Engineer: The target is a helix-turn-helix domain-containing protein from Shewanella, and the binder is a nanobody, numbered sequentially along its chain.

Target: MQLHEKGRFRMAKAAAASGAKLLAMGRRLRQMTQEEVASAYGVNVKTYRRWEKGQSPVPYDDLCAICADIFALDLFNLRGLADAA

Starting nanobody: QVQLVETGGGLVQAGGSLRLSCAASGRTISTYVMAWFRQAPGTEREFVALITPKDFTLYADSVKGRFVISRDNDKNMAYLQMNSLKSEDTAIYYCGATDISKLNNPFSPSGYSYWGQGTQVTVSS

Predicted complex (target, then binder):
């Protein structure tokens, strides 16, 4: 068997969940507005909105800091569920 | 202190439907994340669905499109509508709750402060 999961086609082989998806999911779990996240982190809200829409890739360090410091969510678990959602 | 009691489990044929209820008491659940987990024999308790105080929902991939989680804060209830049931859905279903301010690991049993005793769902072919 070429892969043990041949009977299932996961988007994860072609695409892992983006930083945009992780930001949106974490924000909604914490029930925050985009403005609230941007203000709490100290980034321009237009920049944050572009990150969340996938119009600009969120830098990895910013993604990690927002998830850890603003959302207080385990990034590994968030990434796993976002891939499955 | 929150107490949770699940009802609505039973035996159902594949393709059928069941609706589980989770009655909460002790405190209102208006600020709580409510979740359903399930455990089949010989497995770990696994995430099924969650709903936040403002009705944001997330589902495990295996149940997406078939199950619907909901809540009624006035009645202090959470629900799981299970449609198109499969034999793989056979498990004990548990209702879990945690205050949203304490949410850290929403997809693991360790992320929830309160649990019911569970209700058995059995799907026959």
């Amino acid at each position: 068997m070429q892969l043990h999961e041949k009977g299932r086609f996961r988007m994860a082989k072609a695409a892992a969940a983006s930083g945009a998806k992780l930001l949106a999911m974490g924000r909604r779990l914490r029930q925050m507005t985009q403005e609230e996240v941007a203000s709490a982190y100290g980034v321009n809200v237009k920049t944050y909105r572009r990150w969340e829409k996938g119009q600009s890739p969120v830098p990895y360090d910013d993604l990690c800091a927002i998830c850890a410091d603003i959302f207080a969510l385990d990034l590994f678990n968030l990434r796993g569920l976002a891939d499955a959602a | 202190q929150v107490q949770l009691v699940e009802t609505g489990g039973g035996l159902v044929q594949a393709g059928g439907s069941l609706r589980l209820s989770c009655a909460a008491s002790g405190r209102t659940i208006s600020t709580y994340v409510m979740a359903w987990f399930r455990q089949a024999p010989g497995t770990e308790r696994e995430f099924v669905a969650l709903i936040t105080p403002k009705d944001f929902t997330l589902y495990a991939d295996s149940v997406k499109g078939r199950f619907v989680i909901s809540r009624d804060n006035d009645k202090n209830m959470a629900y799981l509508q299970m449609n198109s049931l499969k034999s793989e859905d056979t498990a004990i279903y548990y209702c879990g709750a945690t205050d949203i301010s304490k949410l850290n690991n929403p997809f693991s049993p360790s992320g929830y402060s309160y649990w019911g005793q569970g209700t058995q769902v059995t799907v026959s072919s």

How does it sit?

Analyst: Every structure and binding outcome here comes from computation, with nothing measured. The nanobody's CDR2 covers target M25, R28 and L29, all helical, and the loop residue Q31. CDR3 hydrogen-bonds to target R30 and N77 and reaches L73 and L81. The framework joins in, with F47 against target L81, and D61 and K64 at target A84 and A85. This design is our first baseline.

Engineer: What does L103->Y do in CDR3?

Analyst: Predicted binding is weaker. The binder's L103 rests on target L29 and hydrogen-bonds through its backbone to R30. The tyrosine variant has no reliable pose, so a poor fit for the rigid ring is only an inference.

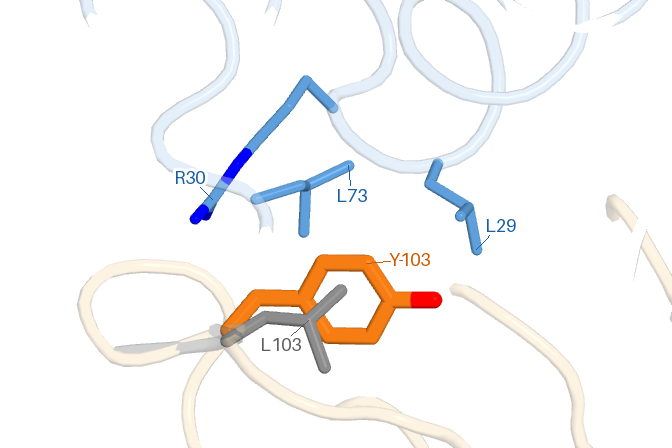
L103->Y laid onto the earlier pose near target L29, R30 and L73, with the old side chain gray, the new one orange and target residues blue. Throughout, dashed lines are the polar contacts of just the one model drawn; the description keeps to bonds found in a majority of the models.

Engineer: And P106->W, in the same loop?

Analyst: It is predicted to bind more weakly. Proline lies against target L73 and restricts the loop's backbone. Tryptophan removes that restraint and adds bulk, either of which might matter, but its placement is uncertain.

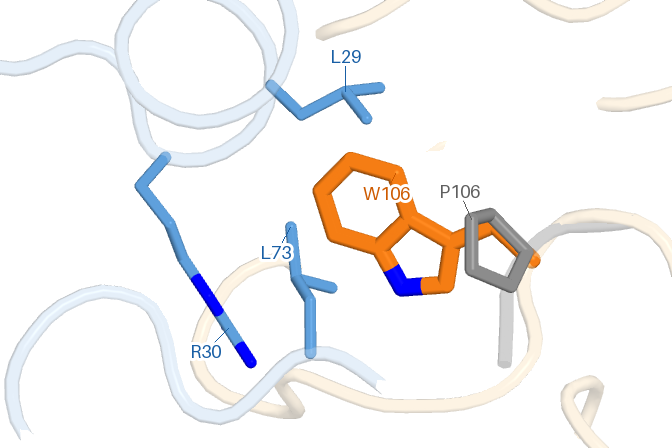
P106->W laid onto the earlier pose, with target L29, R30 and L73.

Engineer: How about a charge in CDR3, I100->R?

Analyst: That weakens predicted binding. I100 touches target Q31 and makes a backbone hydrogen bond to R30. A positive side chain near that arginine could be unfavorable, though there is no trustworthy pose to check.

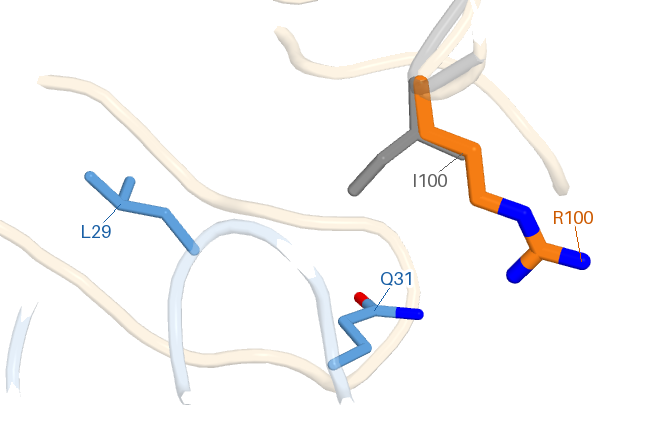
I100->R laid onto the earlier pose beside target L29 and Q31.

Engineer: What about N104->D, also in CDR3?

Analyst: Predicted binding is weaker again. The asparagine only grazes target R30, A72, L73 and D74. Aspartate might be repelled by D74, but the variant's position is unresolved.

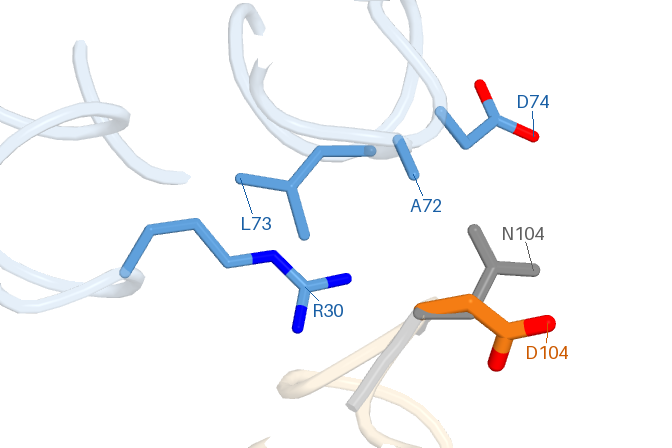
N104->D laid onto the earlier pose among target R30, A72, L73 and D74.

Engineer: Suppose Y59->V in CDR2 comes with N104->F.

Analyst: The pair is predicted to bind more tightly, and both mutations enter the baseline. F104 settles against the target loop at A72, L73 and D74, adding a backbone-to-backbone hydrogen bond with D74. Position 59 just brushes target L81 with either side chain. Binder F107 gains target M25, while N105 loses its hydrogen bond to N77. A broad nonpolar ring plausibly suits that loop, but this variant cannot divide the credit.

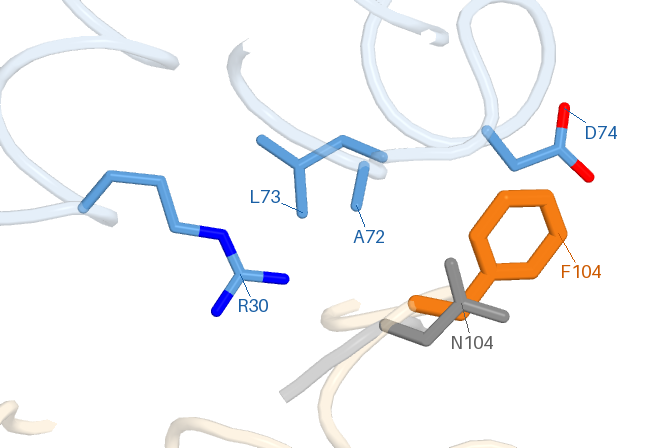
N104->F with target R30, A72, L73 and D74.

Engineer: What happens with F107->N in CDR3?

Analyst: Predicted binding is much stronger, and the baseline takes N107. Phenylalanine touches target M25, N77, L78 and L81. Asparagine keeps only N77 and L81, including the backbone hydrogen bond to N77. Around it, binder P106 shifts from target L73 to L81, F47 regains L81, and D61 forms a backbone hydrogen bond with A84. The smaller residue may let the nanobody seat better along this helix.

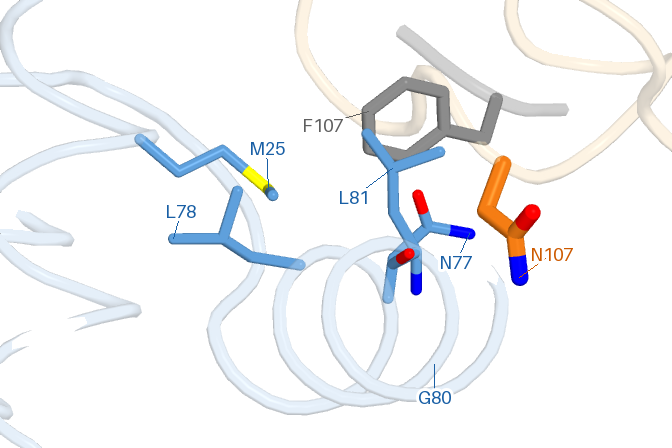
F107->N with target M25, N77, L78, G80 and L81.

Engineer: Over in CDR2, what does F56->L do?

Analyst: It is predicted to bind far more weakly. F56 lies across target R28 and L29, where a flat ring can cover both arginine and leucine. Leucine stays hydrophobic but lacks that face, a possible explanation given that no dependable pose emerges.

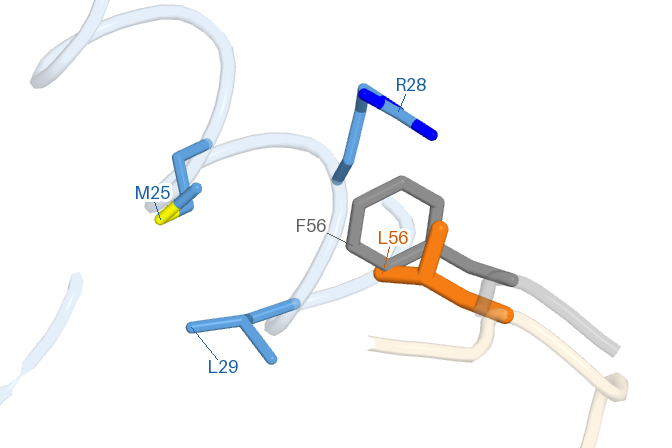
F56->L beside target M25, R28 and L29.

Engineer: And F56->S together with F104->M?

Analyst: Predicted binding falls sharply. The pair removes the ring on target R28 and L29 and the ring on A72, L73 and D74. Serine is tiny and methionine flexible, but the complex is too uncertain to blame either.

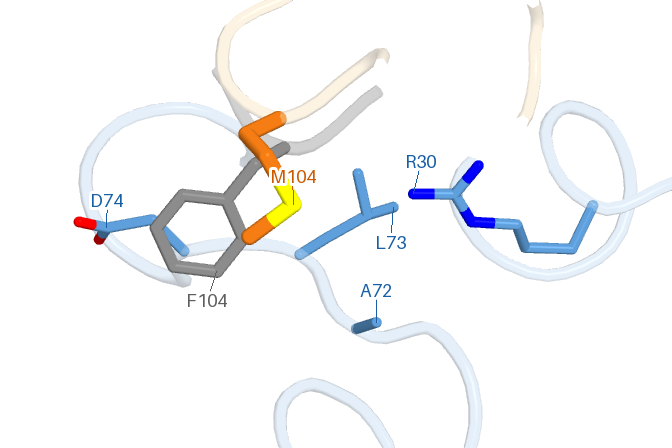
F104->M with target R30, A72, L73 and D74.

Engineer: What about F56->Q with P106->S?

Analyst: Much weaker predicted binding. Polar residues replace the ring on target R28 and L29 and the proline on L81. Losing nonpolar cover is a reasonable guess, although the model cannot place this variant convincingly.

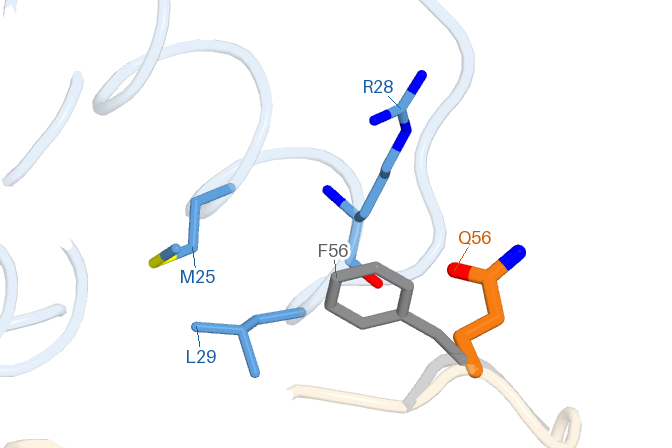
F56->Q laid onto the earlier pose near target M25, R28 and L29.

Engineer: How does I100->Y fare alongside P106->I?

Analyst: It is predicted to bind much more weakly, and in a different pose. Position 100 leaves target R30 and Q31. As tyrosine, it hydrogen-bonds to R28 and the backbones of L81 and A82, and touches A84 and A85. I106 only skims target L29 and L81, where proline sat against L81. The new bonds apparently do not make up for the original arrangement.

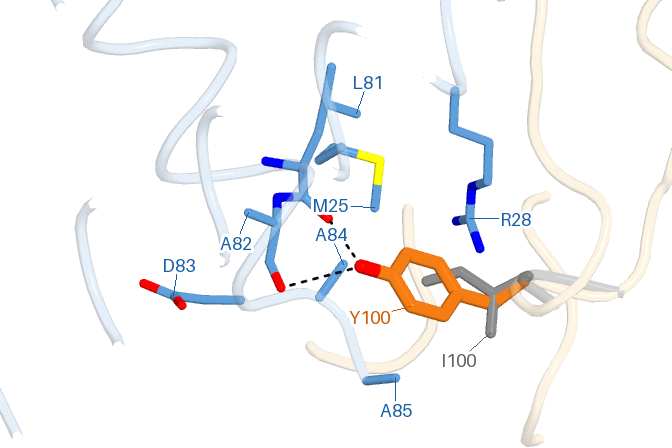
I100->Y with the old binder laid onto the new pose, showing target M25, R28 and L81 through A85.

Engineer: Take L58->F in CDR2 with N107->E.

Analyst: Predicted binding is far weaker. F58 keeps leucine's contacts with target M25 and L81 and adds R28 and L29. E107 touches target G80 and L81 but gives up N77 and its hydrogen bond. Binder L50, L103 and F104 also lose target L29, L73 and A72, respectively. Either larger side chain could be displacing its neighbors.

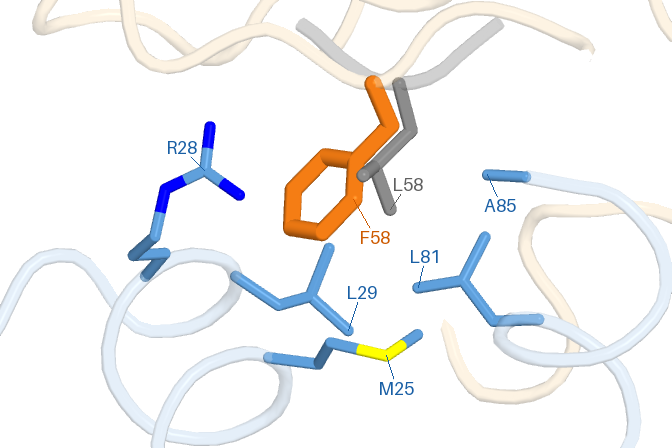
L58->F among target M25, R28, L29, L81 and A85.

Engineer: What if V59->Y restores the original residue?

Analyst: The reversion is predicted to bind far more weakly, so valine matters in this baseline. Valine hardly reaches target A85, and tyrosine hardly reaches A84 and A85. Farther away, binder L103 loses target L73 and S108 loses a hydrogen bond to N77. Direct contacts don't explain the outcome, and the effect may be indirect.

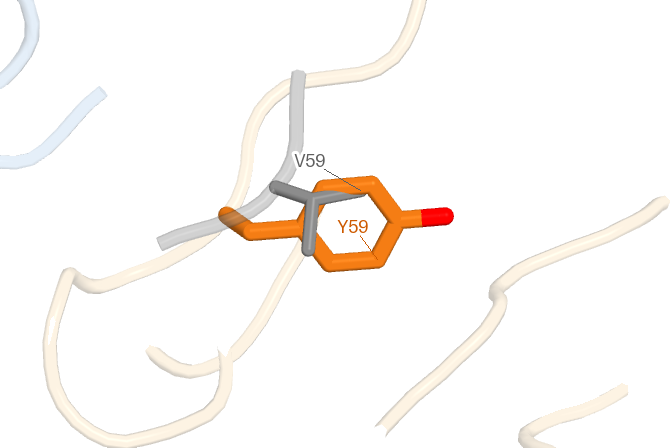
V59->Y, with no target residue close enough to be drawn.

Engineer: What comes of L103->G plus N105->D in CDR3?

Analyst: A large drop in predicted binding. Glycine loses leucine's contact with target L73 and the backbone bond to R30, only grazing A72. D105 still touches target N77. Binder I100 gains contact with R30, but D61 loses packing on A84, and F104 loses A72 and its bond to D74. Both added flexibility and added charge are candidate causes.

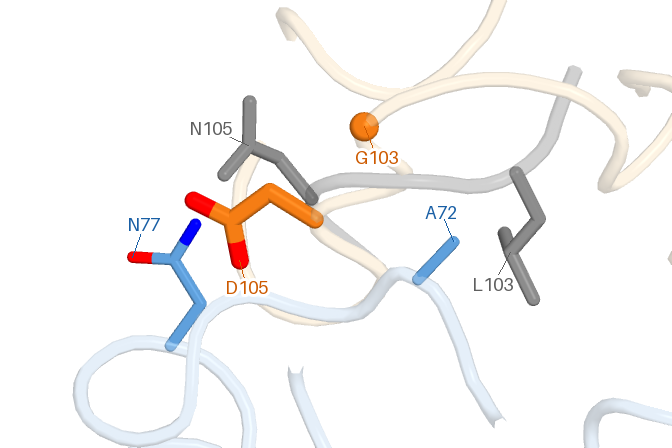
L103->G and N105->D with the old binder laid onto the new pose, near target A72 and N77.

Engineer: Back in CDR2, what about K54->Q?

Analyst: Predicted binding is much weaker. K54 lies along target Q31 and hydrogen-bonds to it through its backbone. Glutamine could in principle keep that bond, yet it yields no credible pose, suggesting that lysine's side chain matters.

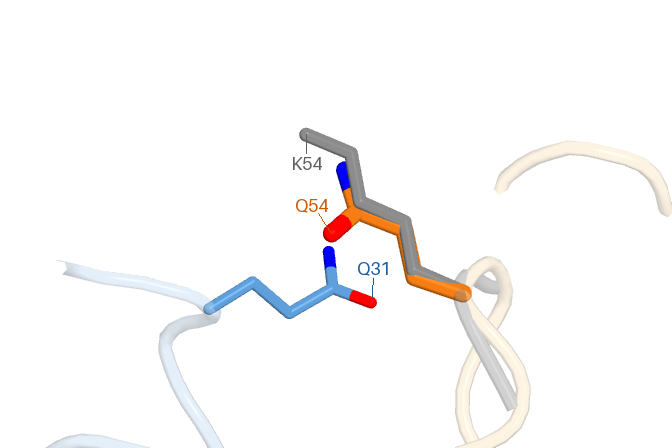
K54->Q next to target Q31.

Engineer: And K54->T?

Analyst: This too is predicted to bind far more weakly, with its placement unsettled. Both replacements are shorter than lysine and uncharged, so either its reach along target Q31 or its charge could be what is missed.

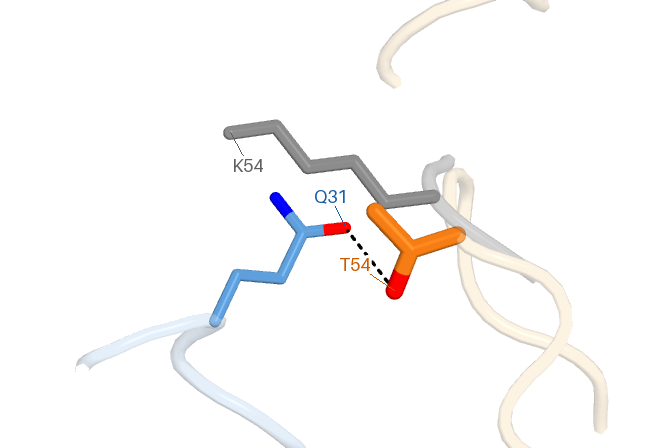
K54->T next to target Q31.

Engineer: How does L103->R do with N107->T?

Analyst: Together they make predicted binding much weaker. R103 trades target R30 and L73 for contact with A72 and a hydrogen bond to the A68 backbone. T107 keeps target L81 but loses N77. Binder K102 takes over the bond to R30 and P106 gains L29, while F104 loses A72 and D61 loses A85 and its bond to A84. CDR3 seems to rearrange, with neither mutation singled out.

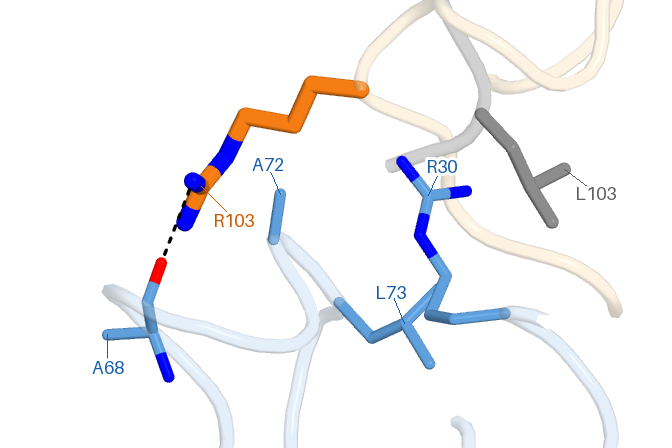
L103->R with the old binder laid onto the new pose, showing target R30, A68, A72 and L73.

Engineer: What does N105->D do alone?

Analyst: It is predicted to bind much more weakly. Aspartate keeps the contact with target N77 and even adds a hydrogen bond to it. However, binder T52 and N107 lose their bonds to target Q31 and N77, and L103 loses L73. A negative charge near target D74 may be the trouble. It also means the earlier pairing tells us little about glycine at 103.

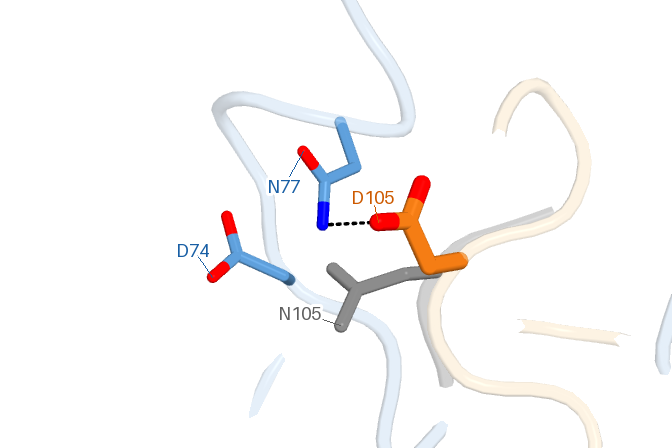
N105->D near target D74 and N77.

Engineer: And I100->V with N105->H?

Analyst: Predicted binding is far weaker. The shorter V100 keeps the backbone bond to target R30 but loses Q31. H105 touches target N77 and D74, hydrogen-bonding to the latter. Binder P106 gains target L73 as L103 loses it, and the bonds from T52 to Q31 and S108 to N77 disappear. Those losses may outweigh the gains, whichever mutation causes them.

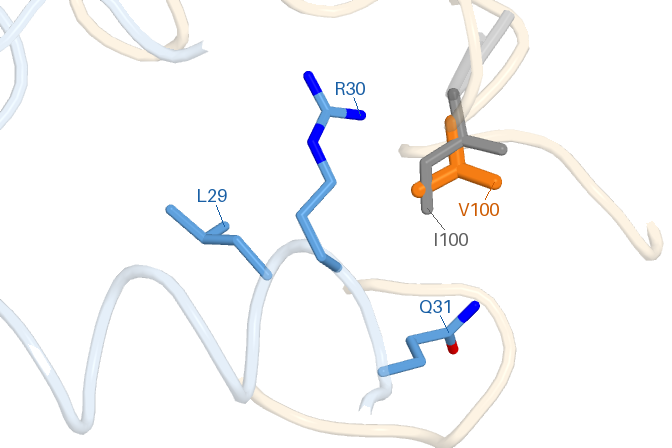
I100->V beside target L29, R30 and Q31.

Engineer: What about N105->L?

Analyst: It is predicted to bind more tightly and becomes the baseline. Where asparagine touches only target N77, leucine spans D74 and N77. Although both are polar, leucine can plausibly cover their carbon atoms without bringing a charge or needing a hydrogen-bond partner.

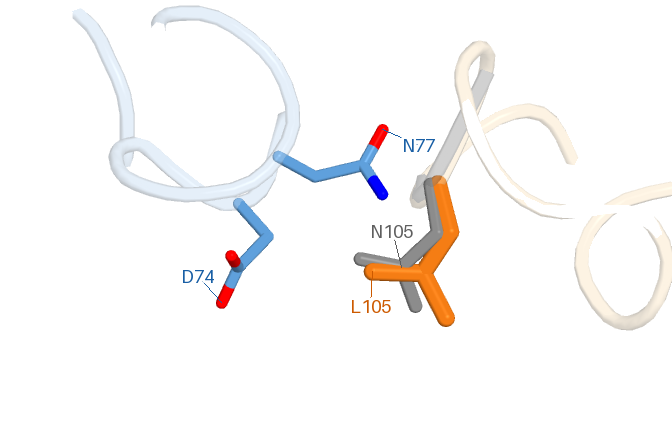
N105->L with target D74 and N77.

Engineer: Which design is best overall?

Analyst: That one, carrying Y59->V, N104->F, L105 from N105->L, and F107->N. Its predicted binding is much stronger than the start's, and its interface is modeled with confidence.

Final nanobody: QVQLVETGGGLVQAGGSLRLSCAASGRTISTYVMAWFRQAPGTEREFVALITPKDFTLVADSVKGRFVISRDNDKNMAYLQMNSLKSEDTAIYYCGATDISKLFLPNSPSGYSYWGQGTQVTVSS

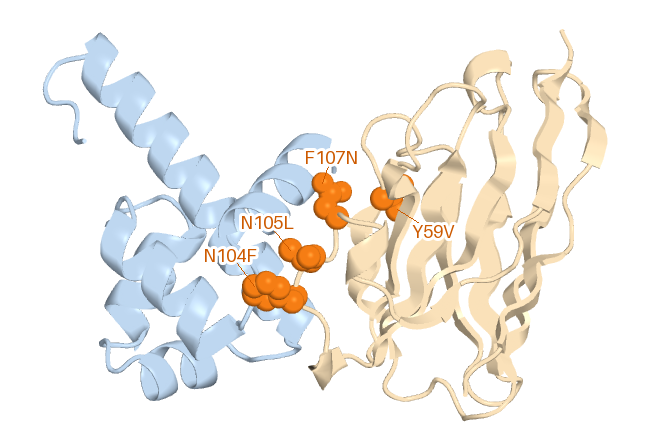
The whole final complex, with the target pale blue, the binder pale orange and side chains that differ from the start as orange spheres.

Engineer: So what does this target want from a binder?

Analyst: In CDR2, the predictions favor aromatic F56 over target R28 and L29, long, positive K54 along Q31, and small V59 at the margin. In CDR3, they favor aliphatic I100 and L103, whose backbones bond to target R30, then F104 on the loop from A72 to D74 and L105 across D74 and N77. Compact P106 and N107 meet target L81, with N107 and S108 bonding to N77. Framework F47, D61 and K64 hold the target's end, from L81 to A85. The support for F104 is less direct, since it arrives with another mutation.

The predictions disfavor aspartate at binder 104 or 105, arginine at 100, large rings at 59, 103, 106 or 107, and giving up the ring at 56 or the lysine at 54. An extra hydrogen bond or contact is a poor guide when the surrounding ones are lost.